Side-chain replacements in a minibinder against the LeuA allosteric domain

A phenylalanine projecting from a helix is the most distinctive residue of this site on the allosteric (dimerisation) domain of bacterial 2-isopropylmalate synthase, LeuA. Small aliphatic side chains lie along the same helix, and strands bearing basic residues run nearby. The binder is an 88-residue miniprotein with three helices. All structures here, and all verdicts on whether binding rises, falls or holds, come from calculation rather than experiment.

Target sequence: MKERENEGYAYEAADASFEILARKVMGDWREPFRTISFRTVVRRDEDGRLFSEAIVEVEVDGEQEHTVAKGNGPVHALDNALRKALYRFFPELKDVRLEDYKVRVLSGSAGTAAKVRVLIESSDGREVWRTVGASENIIEASWEALVDSLSYKLIGRGR

Starting binder: HHESESEEEEEELEKLKEKVLRIASRLRSLLERARRRGSGYQRPIRRQLRIVRKLKRKVRGSKNRKLVERAEDVLEFMLEVAEEAENQ

Predicted starting complex, target first:
């Protein structure tokens, strides 16, 4: 039943990822930033505290940014680090909120080599959009969807 | 004697891009109709997915391969949405 309330968003599903794909096909895509690397660390210390940290390196218009951020989970940390790297170039990203994060394991595509799909819903107070990532690695799938989420907000800003 | 393989690859690449563009255009139309109706679009999506999978096996170069793989991922998601809508 909860998935029924998301059907409106599901039918517009990955609408932002689809828009980016269409622009890439038409030769009309100029990426606003490029991923150089990303990694995340999850750590539990002896006091039982759990935290996640992410390190992100991107390039914007020939300038490299290298940031670190914490989060309540590895994807949250990646999102925080990515935004931290991009804020001085694109302050409008401060308006973007991650509204929903869903993960599904795709049992029918490979059997023993299951693919993971990540759906991210984002909003800036005026528009709601959805992006999708897919990979055998959930962190990579999440990164793909996160990059599309911020890239969609930045359509027209790339060079 | 034969011309460069890169010239033949560029022509083949343009034909693949045109096919992907037609797929992208049809996906947008299918998505709009599915939003209104909630059903009846599984078969067209499966047809496009089959075409993209054939393109994936033929495409060369990492950039073009990533583009076709991305199209496959998006189509697979759209198919799942269409299947769930019809099974409700």
């Amino acid at each position: 039943m909860k998935e029924r309330e998301n059907e409106g968003y599901a039918y517009e599903a990955a609408d932002a990822s689809f828009e980016i794909l269409a622009r890439k096909v038409m030769g009309d895509w100029r990426e606003p930033f490029r991923t150089i690397s990303f990694r995340t660390v999850v750590r539990r210390d002896e006091d039982g505290r759990l935290f996640s940290e992410a390190i992100v390196e991107v390039e914007v218009d020939g300038e490299q940014e290298h940031t670190v951020a914490k989060g309540n989970g590895p994807v949250h940390a990646l999102d925080n680090a990515l935004r931290k790297a991009l804020y001085r170039f694109f302050p409008e990203l401060k308006d973007v909120r991650l509204e929903d994060y869903k993960v599904r394991v795709l049992s029918g595509s490979a059997g023993t080599a299951a693919k993971v799909r990540v759906l991210i819903e984002s909003s800036d107070g005026r528009e709601v959009w959805r992006t999708v990532g897919a990979s055998e690695n959930i962190i990579e799938a999440s990164w793909e969807a996160l990059v599309d989420s911020l890239s969609y907000k930045l359509i027209g800003r790339g060079r | 004697h034969h011309e460069s393989e890169s010239e033949e690859e560029e022509e083949e690449l343009e034909k693949l891009k045109e096919k992907v563009l037609r797929i992208a255009s049809r996906l947008r139309s299918l998505l709009e109709r599915a939003r209104r109706r909630g059903s009846g679009y599984q078969r067209p999506i499966r047809r496009q997915l089959r075409i993209v999978r054939k393109l994936k096996r033929k495409v060369r170069g990492s950039k073009n391969r990533k583009l076709v793989e991305r199209a496959e991922d998006v189509l697979e998601f759209m198919l799942e949405v269409a299947e769930e809508a019809e099974n409700q």

Each round makes one or more replacements in the parent sequence, meaning the best binder so far, and is judged against it. Replacements are always in the binder.

Round 1. R70->V/Q88->W puts a small hydrophobic residue in the third helix and a large aromatic one at the C-terminus. The starting binder has no reliable placement on the target, so neither old residue has known partners. Predicted affinity decreases, and the pair is dropped. The variant has no reliable placement either, which leaves no contacts to explain the decline.

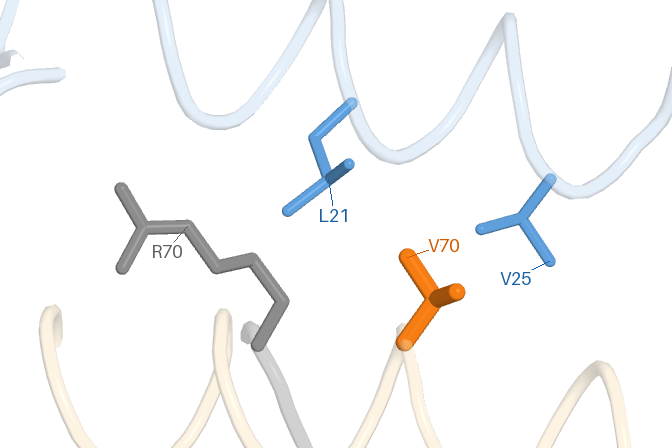
Binder R70->V near target L21 and V25, with the old binder overlaid on the new pose, the old side chain in gray, the new one in orange and target residues in blue. Each close-up shows one of several predicted models, with close polar atoms joined by dashes; the text follows the consensus of the predictions, so the two can differ.

Round 2. R35->N/G38->Y removes a positive charge from the first helix and places a ring in the following loop. Neither original residue can be assigned a target contact. The calculation disfavors the pair. The binding mode remains uncertain, and the effects of the two replacements cannot be separated.

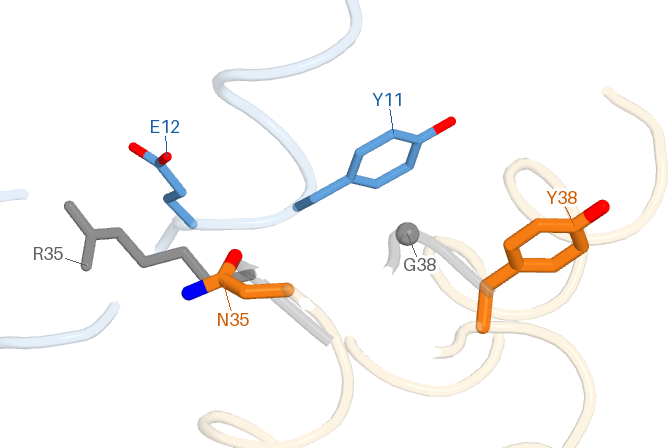
Binder R35->N/G38->Y, with target Y11 and E12.

Round 3. G38->A/D73->P adds a methyl group at the same loop position and puts proline in the third helix, where the old aspartate, like the glycine, has no established partner. Computed binding goes down. No dependable pose emerges. Proline lacks the amide hydrogen needed for helical hydrogen bonding, so it may disturb the helix, although the alanine could also contribute.

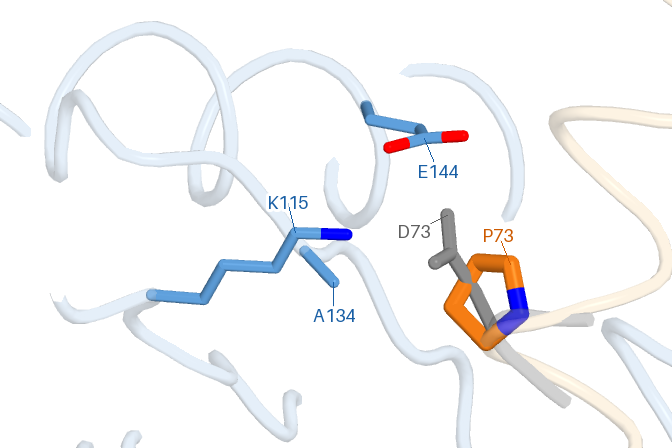
Binder D73->P, with target K115, A134 and E144.

Round 4. V20->Y/E76->R enlarges a hydrophobic residue in the first helix and reverses a charge in the third. What the old side chains touch is unknown. Together the replacements are predicted to destabilize the complex, and the parent sequence stays. With the variant's position also in doubt, the structure offers no reason.

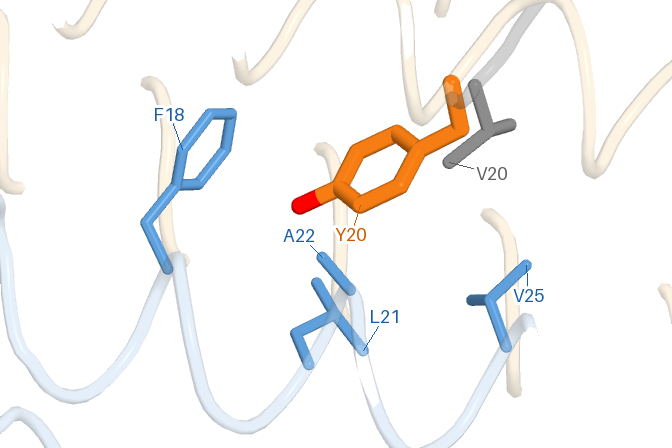
Binder V20->Y, with the old binder overlaid on the new pose and target F18, L21, A22 and V25 drawn.

Round 5. L67->I moves the branch point of a third-helix side chain without changing its size. The leucine has no defined contacts in the parent sequence. This replacement is predicted to be harmful and is discarded. The pose is still unresolved, but isoleucine branches next to the backbone and generally suits helices less well than leucine, which may account for the cost.

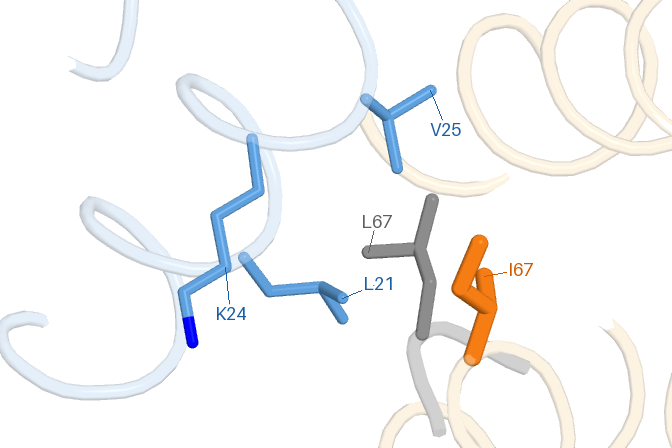
Binder L67->I, with target L21, K24 and V25.

Round 6. D73->A/E80->G strips two acidic side chains from the third helix, neither with an identifiable partner at this stage. Predicted affinity falls, so both acids are retained. The variant gives no trustworthy interface to inspect. Lost negative charge or the poor helix propensity of glycine could be responsible.

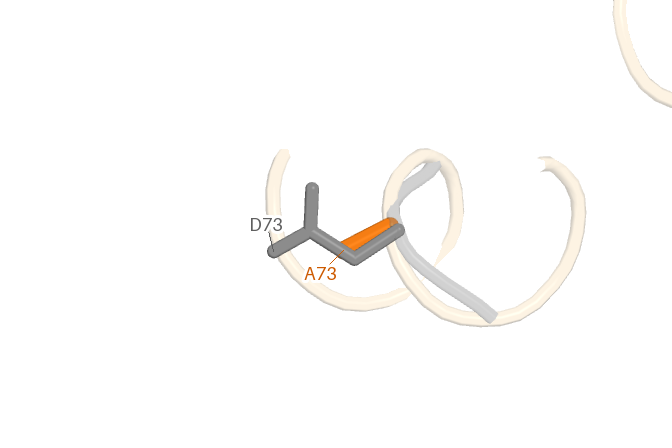
Binder D73->A, with the old binder overlaid on the new pose and no target residue near enough to draw.

Round 7. G38->V alone puts a branched side chain on the loop glycine, whose relation to the target is undefined. Computed binding drops, and the pose remains uncertain. Tyrosine, alanine and valine at this position have all appeared in disfavored variants, though only valine is tested alone. The loop may need a backbone conformation that glycine adopts most easily.

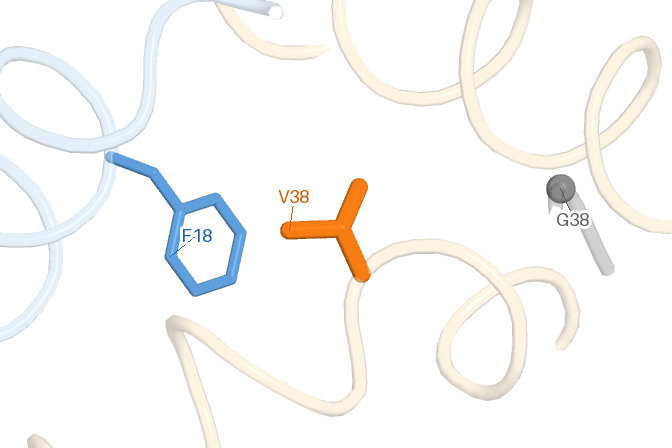
Binder G38->V, with the old binder overlaid on the new pose and target F18 drawn.

Round 8. S25->N/A85->R exchanges a polar residue in the first helix and adds a long, basic side chain near the end of the third. Neither old residue has a known target contact. Predicted affinity increases greatly, and this variant becomes the parent sequence. The binder now takes a well-defined position, with its R85 lying against target N6 and Y9 and its N25 making no persistent contact. Arginine can reach surfaces that alanine cannot and may help anchor this end of the helix. An indirect contribution from the asparagine remains possible, so the gain belongs to the pair.

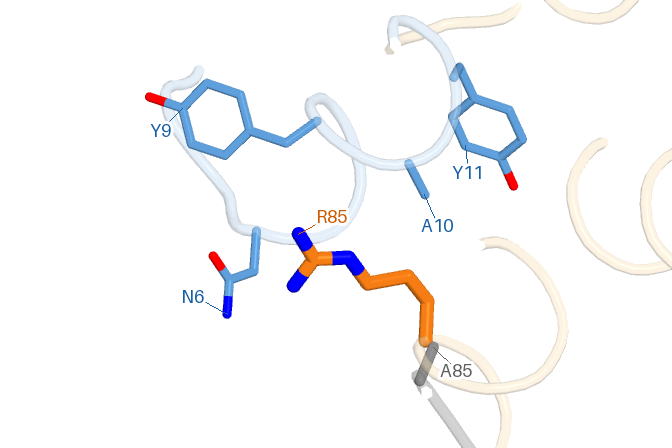
Binder A85->R, with target N6, Y9, A10 and Y11.

Round 9. A82->V enlarges a third-helix residue that has no lasting contact with the target. The replacement is predicted to destabilize the complex severely and is rejected. The defined pose disappears. Since no direct contact is at stake, a plausible inference is that the branched side chain crowds the binder's own packing or weakens the helix near its R85.

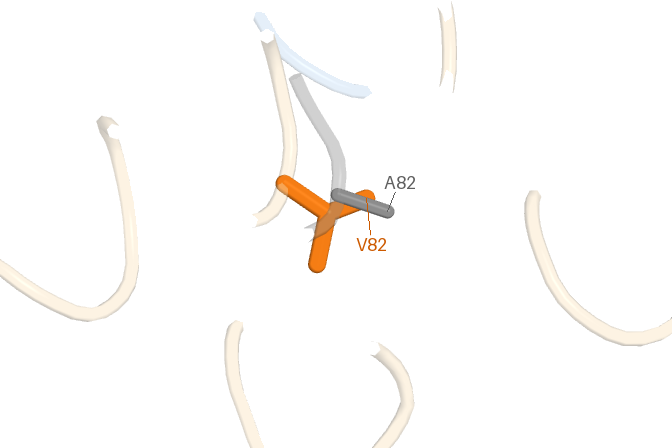
Binder A82->V, with no target residue near enough to draw.

Round 10. M78->K puts a charged tip on a third-helix side chain that rests against target F18. Computed binding goes up, and the lysine joins the parent sequence. It keeps the contact with F18 and adds a hydrogen bond to the backbone of target A13. Elsewhere, binder V81 gains contact with target Y9, and binder R85 with target E7. Lysine probably suits this spot because its slender hydrocarbon stem covers the ring as methionine does, while its amino group can donate to a backbone carbonyl.

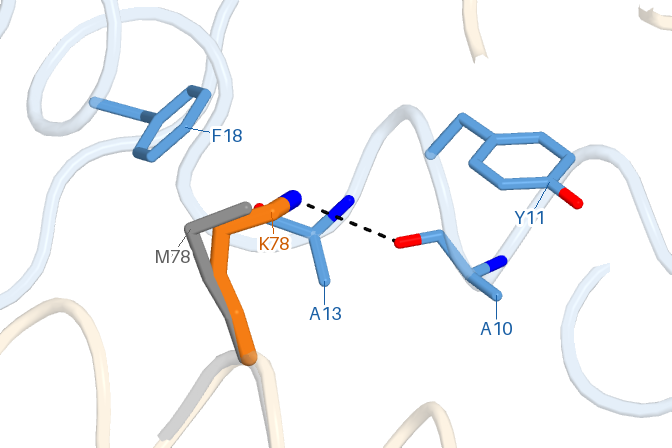
Binder M78->K, with target A10, Y11, A13 and F18.

Round 11. R47->E/L55->V alters the second helix, where the arginine forms a salt bridge with target E19 and the leucine sits against target L21 and V25. The pair is predicted to be harmless but brings no clear gain, so it is not carried forward. The new glutamate has no stable partner, while the valine keeps the leucine's contacts. Binder F77 also reaches target V132, and binder R85 reaches target A10. Either the salt bridge contributes little or the added packing offsets its loss.

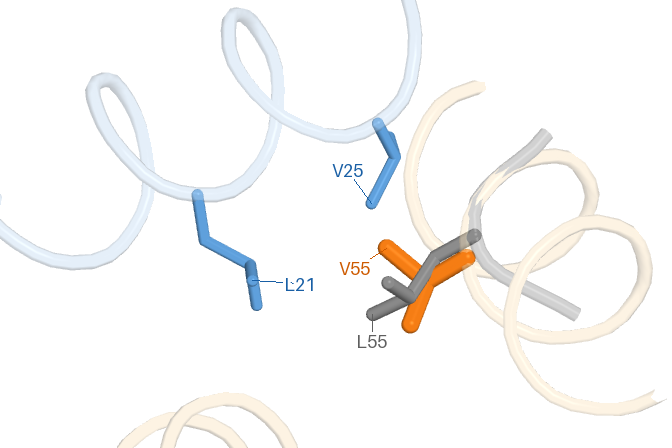
Binder L55->V, with target L21 and V25.

Round 12. K54->R/F77->M replaces a second-helix lysine that touches target M26 and a third-helix phenylalanine that lies among target A13, A14, R117 and L119. Predicted affinity is essentially unchanged, and the parent sequence stands. The arginine still touches M26, while the methionine meets target L119 and V132 in a shifted pose. Binder R70 gains packing against target V132 and E144, and binder K78 gains a salt bridge with target D15. In exchange, binder L31, S39 and Y41 lose contacts with target Y11, E7 and G8, respectively. The gains and losses appear to cancel.

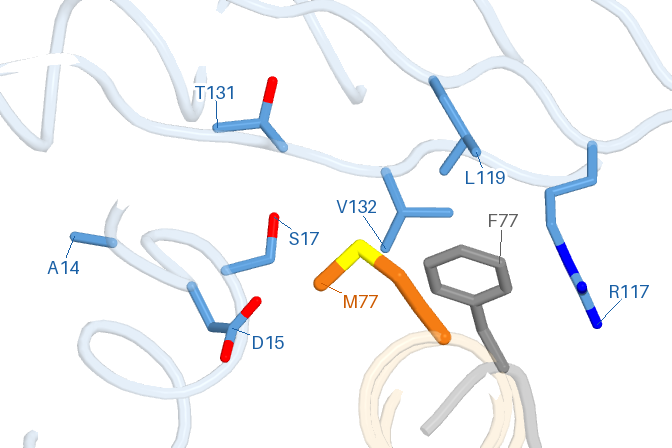
Binder F77->M, with target A14, D15, S17, R117, L119, T131 and V132.

Round 13. R70->L/K78->W makes two basic residues of the third helix hydrophobic. The arginine hydrogen-bonds to target S17 and the backbone of V132, and forms salt bridges with target E144 and D148. The lysine holds target F18 and the A13 backbone. The pair is disfavored by the calculation and set aside. The binder adopts a different pose, with the leucine on target V25 and the tryptophan against target E12, A14, S17, F18 and V132. Broad ring packing apparently fails to repay the lost polar interactions, though the cost cannot be assigned to either replacement alone.

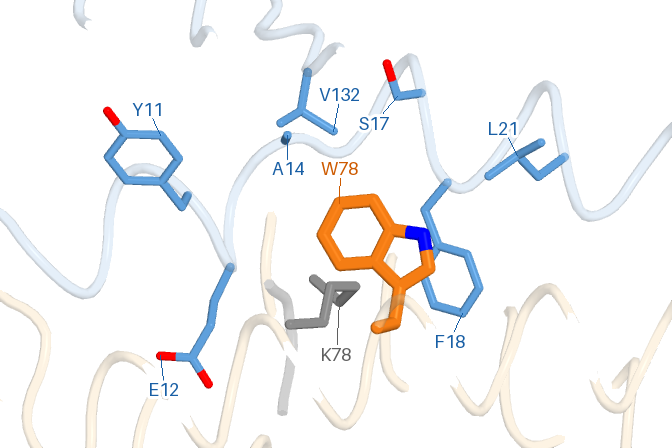
Binder K78->W, with target Y11, E12, A14, S17, F18, L21 and V132.

Round 14. L55->K/K78->I replaces the leucine lying on target L21 and V25, and the lysine that meets target F18 and the A13 backbone. Computed binding goes down sharply, and neither replacement is kept. The variant no longer has a credible pose. Lysine brings charge to a hydrophobic patch where valine was tolerated, and isoleucine has neither the reach nor the hydrogen-bond donor of the lysine it replaces. Either or both could cause the loss.

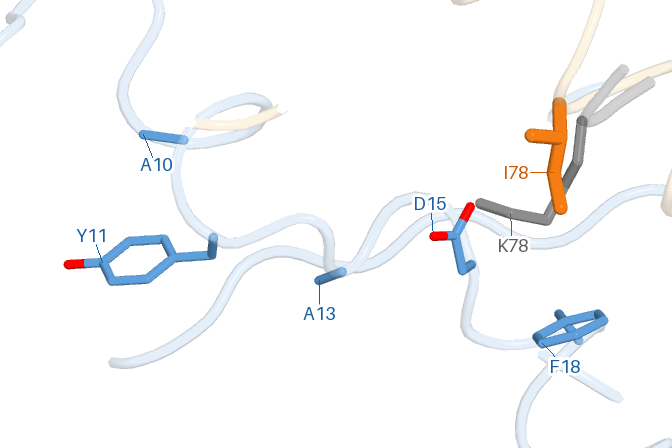
Binder K78->I, with target A10, Y11, A13, D15 and F18.

Round 15. V74->I adds a carbon to a third-helix side chain nestled against target S17, F18 and L21. The calculation finds it neutral, and the parent sequence keeps valine. Isoleucine touches the same residues, which suggests room for the extra carbon but little to gain from it.

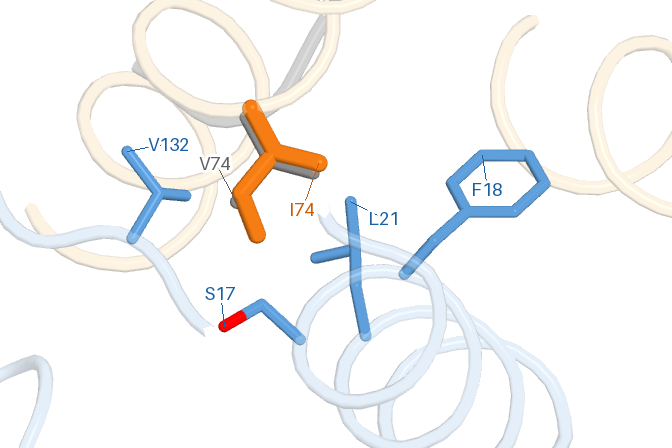
Binder V74->I, with target S17, F18, L21 and V132.

The best design is the one from round 10. It carries S25->N/M78->K/A85->R, has a confidently modelled interface and is predicted to bind far more strongly than the starting binder.

Final binder: HHESESEEEEEELEKLKEKVLRIANRLRSLLERARRRGSGYQRPIRRQLRIVRKLKRKVRGSKNRKLVERAEDVLEFKLEVAEERENQ

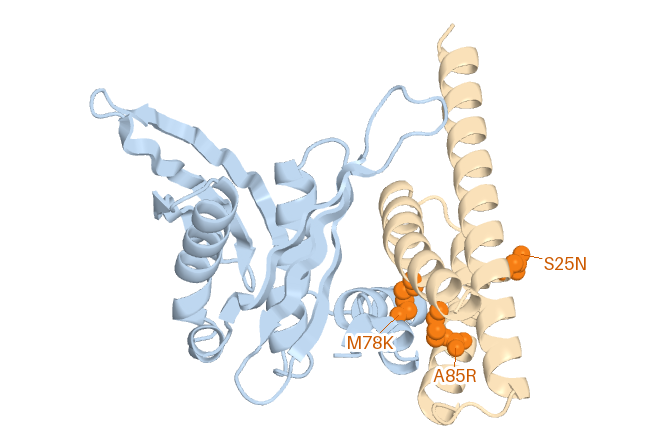
The final complex, with the target in pale blue, the binder in pale orange and side chains that differ from the start as orange spheres.

The predictions favor a hydrophobic center with polar anchors around it. Target F18 is enclosed by binder Q48, I51, V74, L75 and K78, and target Y11 by binder L31, Y41, P44, I45 and Q48. Aliphatic side chains suit binder positions 55 and 74, both beside target L21, and modest size changes there appear tolerable. Binder F77 covers the patch around target A14 and L119, where methionine is accommodated with a shift in pose.

At binder position 78, the calculation prefers lysine, which combines a slim stem with a donor for the target backbone. It also favors keeping binder R85 together with N25. Binder R70 complements target E144 and D148, while binder E72 and D73 pair with target K115, and binder E80 with target R104 and R117, although none of these charge pairs is tested in isolation.

The single replacements that the predictions count against are valine at binder positions 38 and 82 and isoleucine at 67. With less certainty, because they come in pairs, the predictions also discourage charge at binder position 55, hydrophobic replacements for R70 and K78, and proline or glycine within the third helix.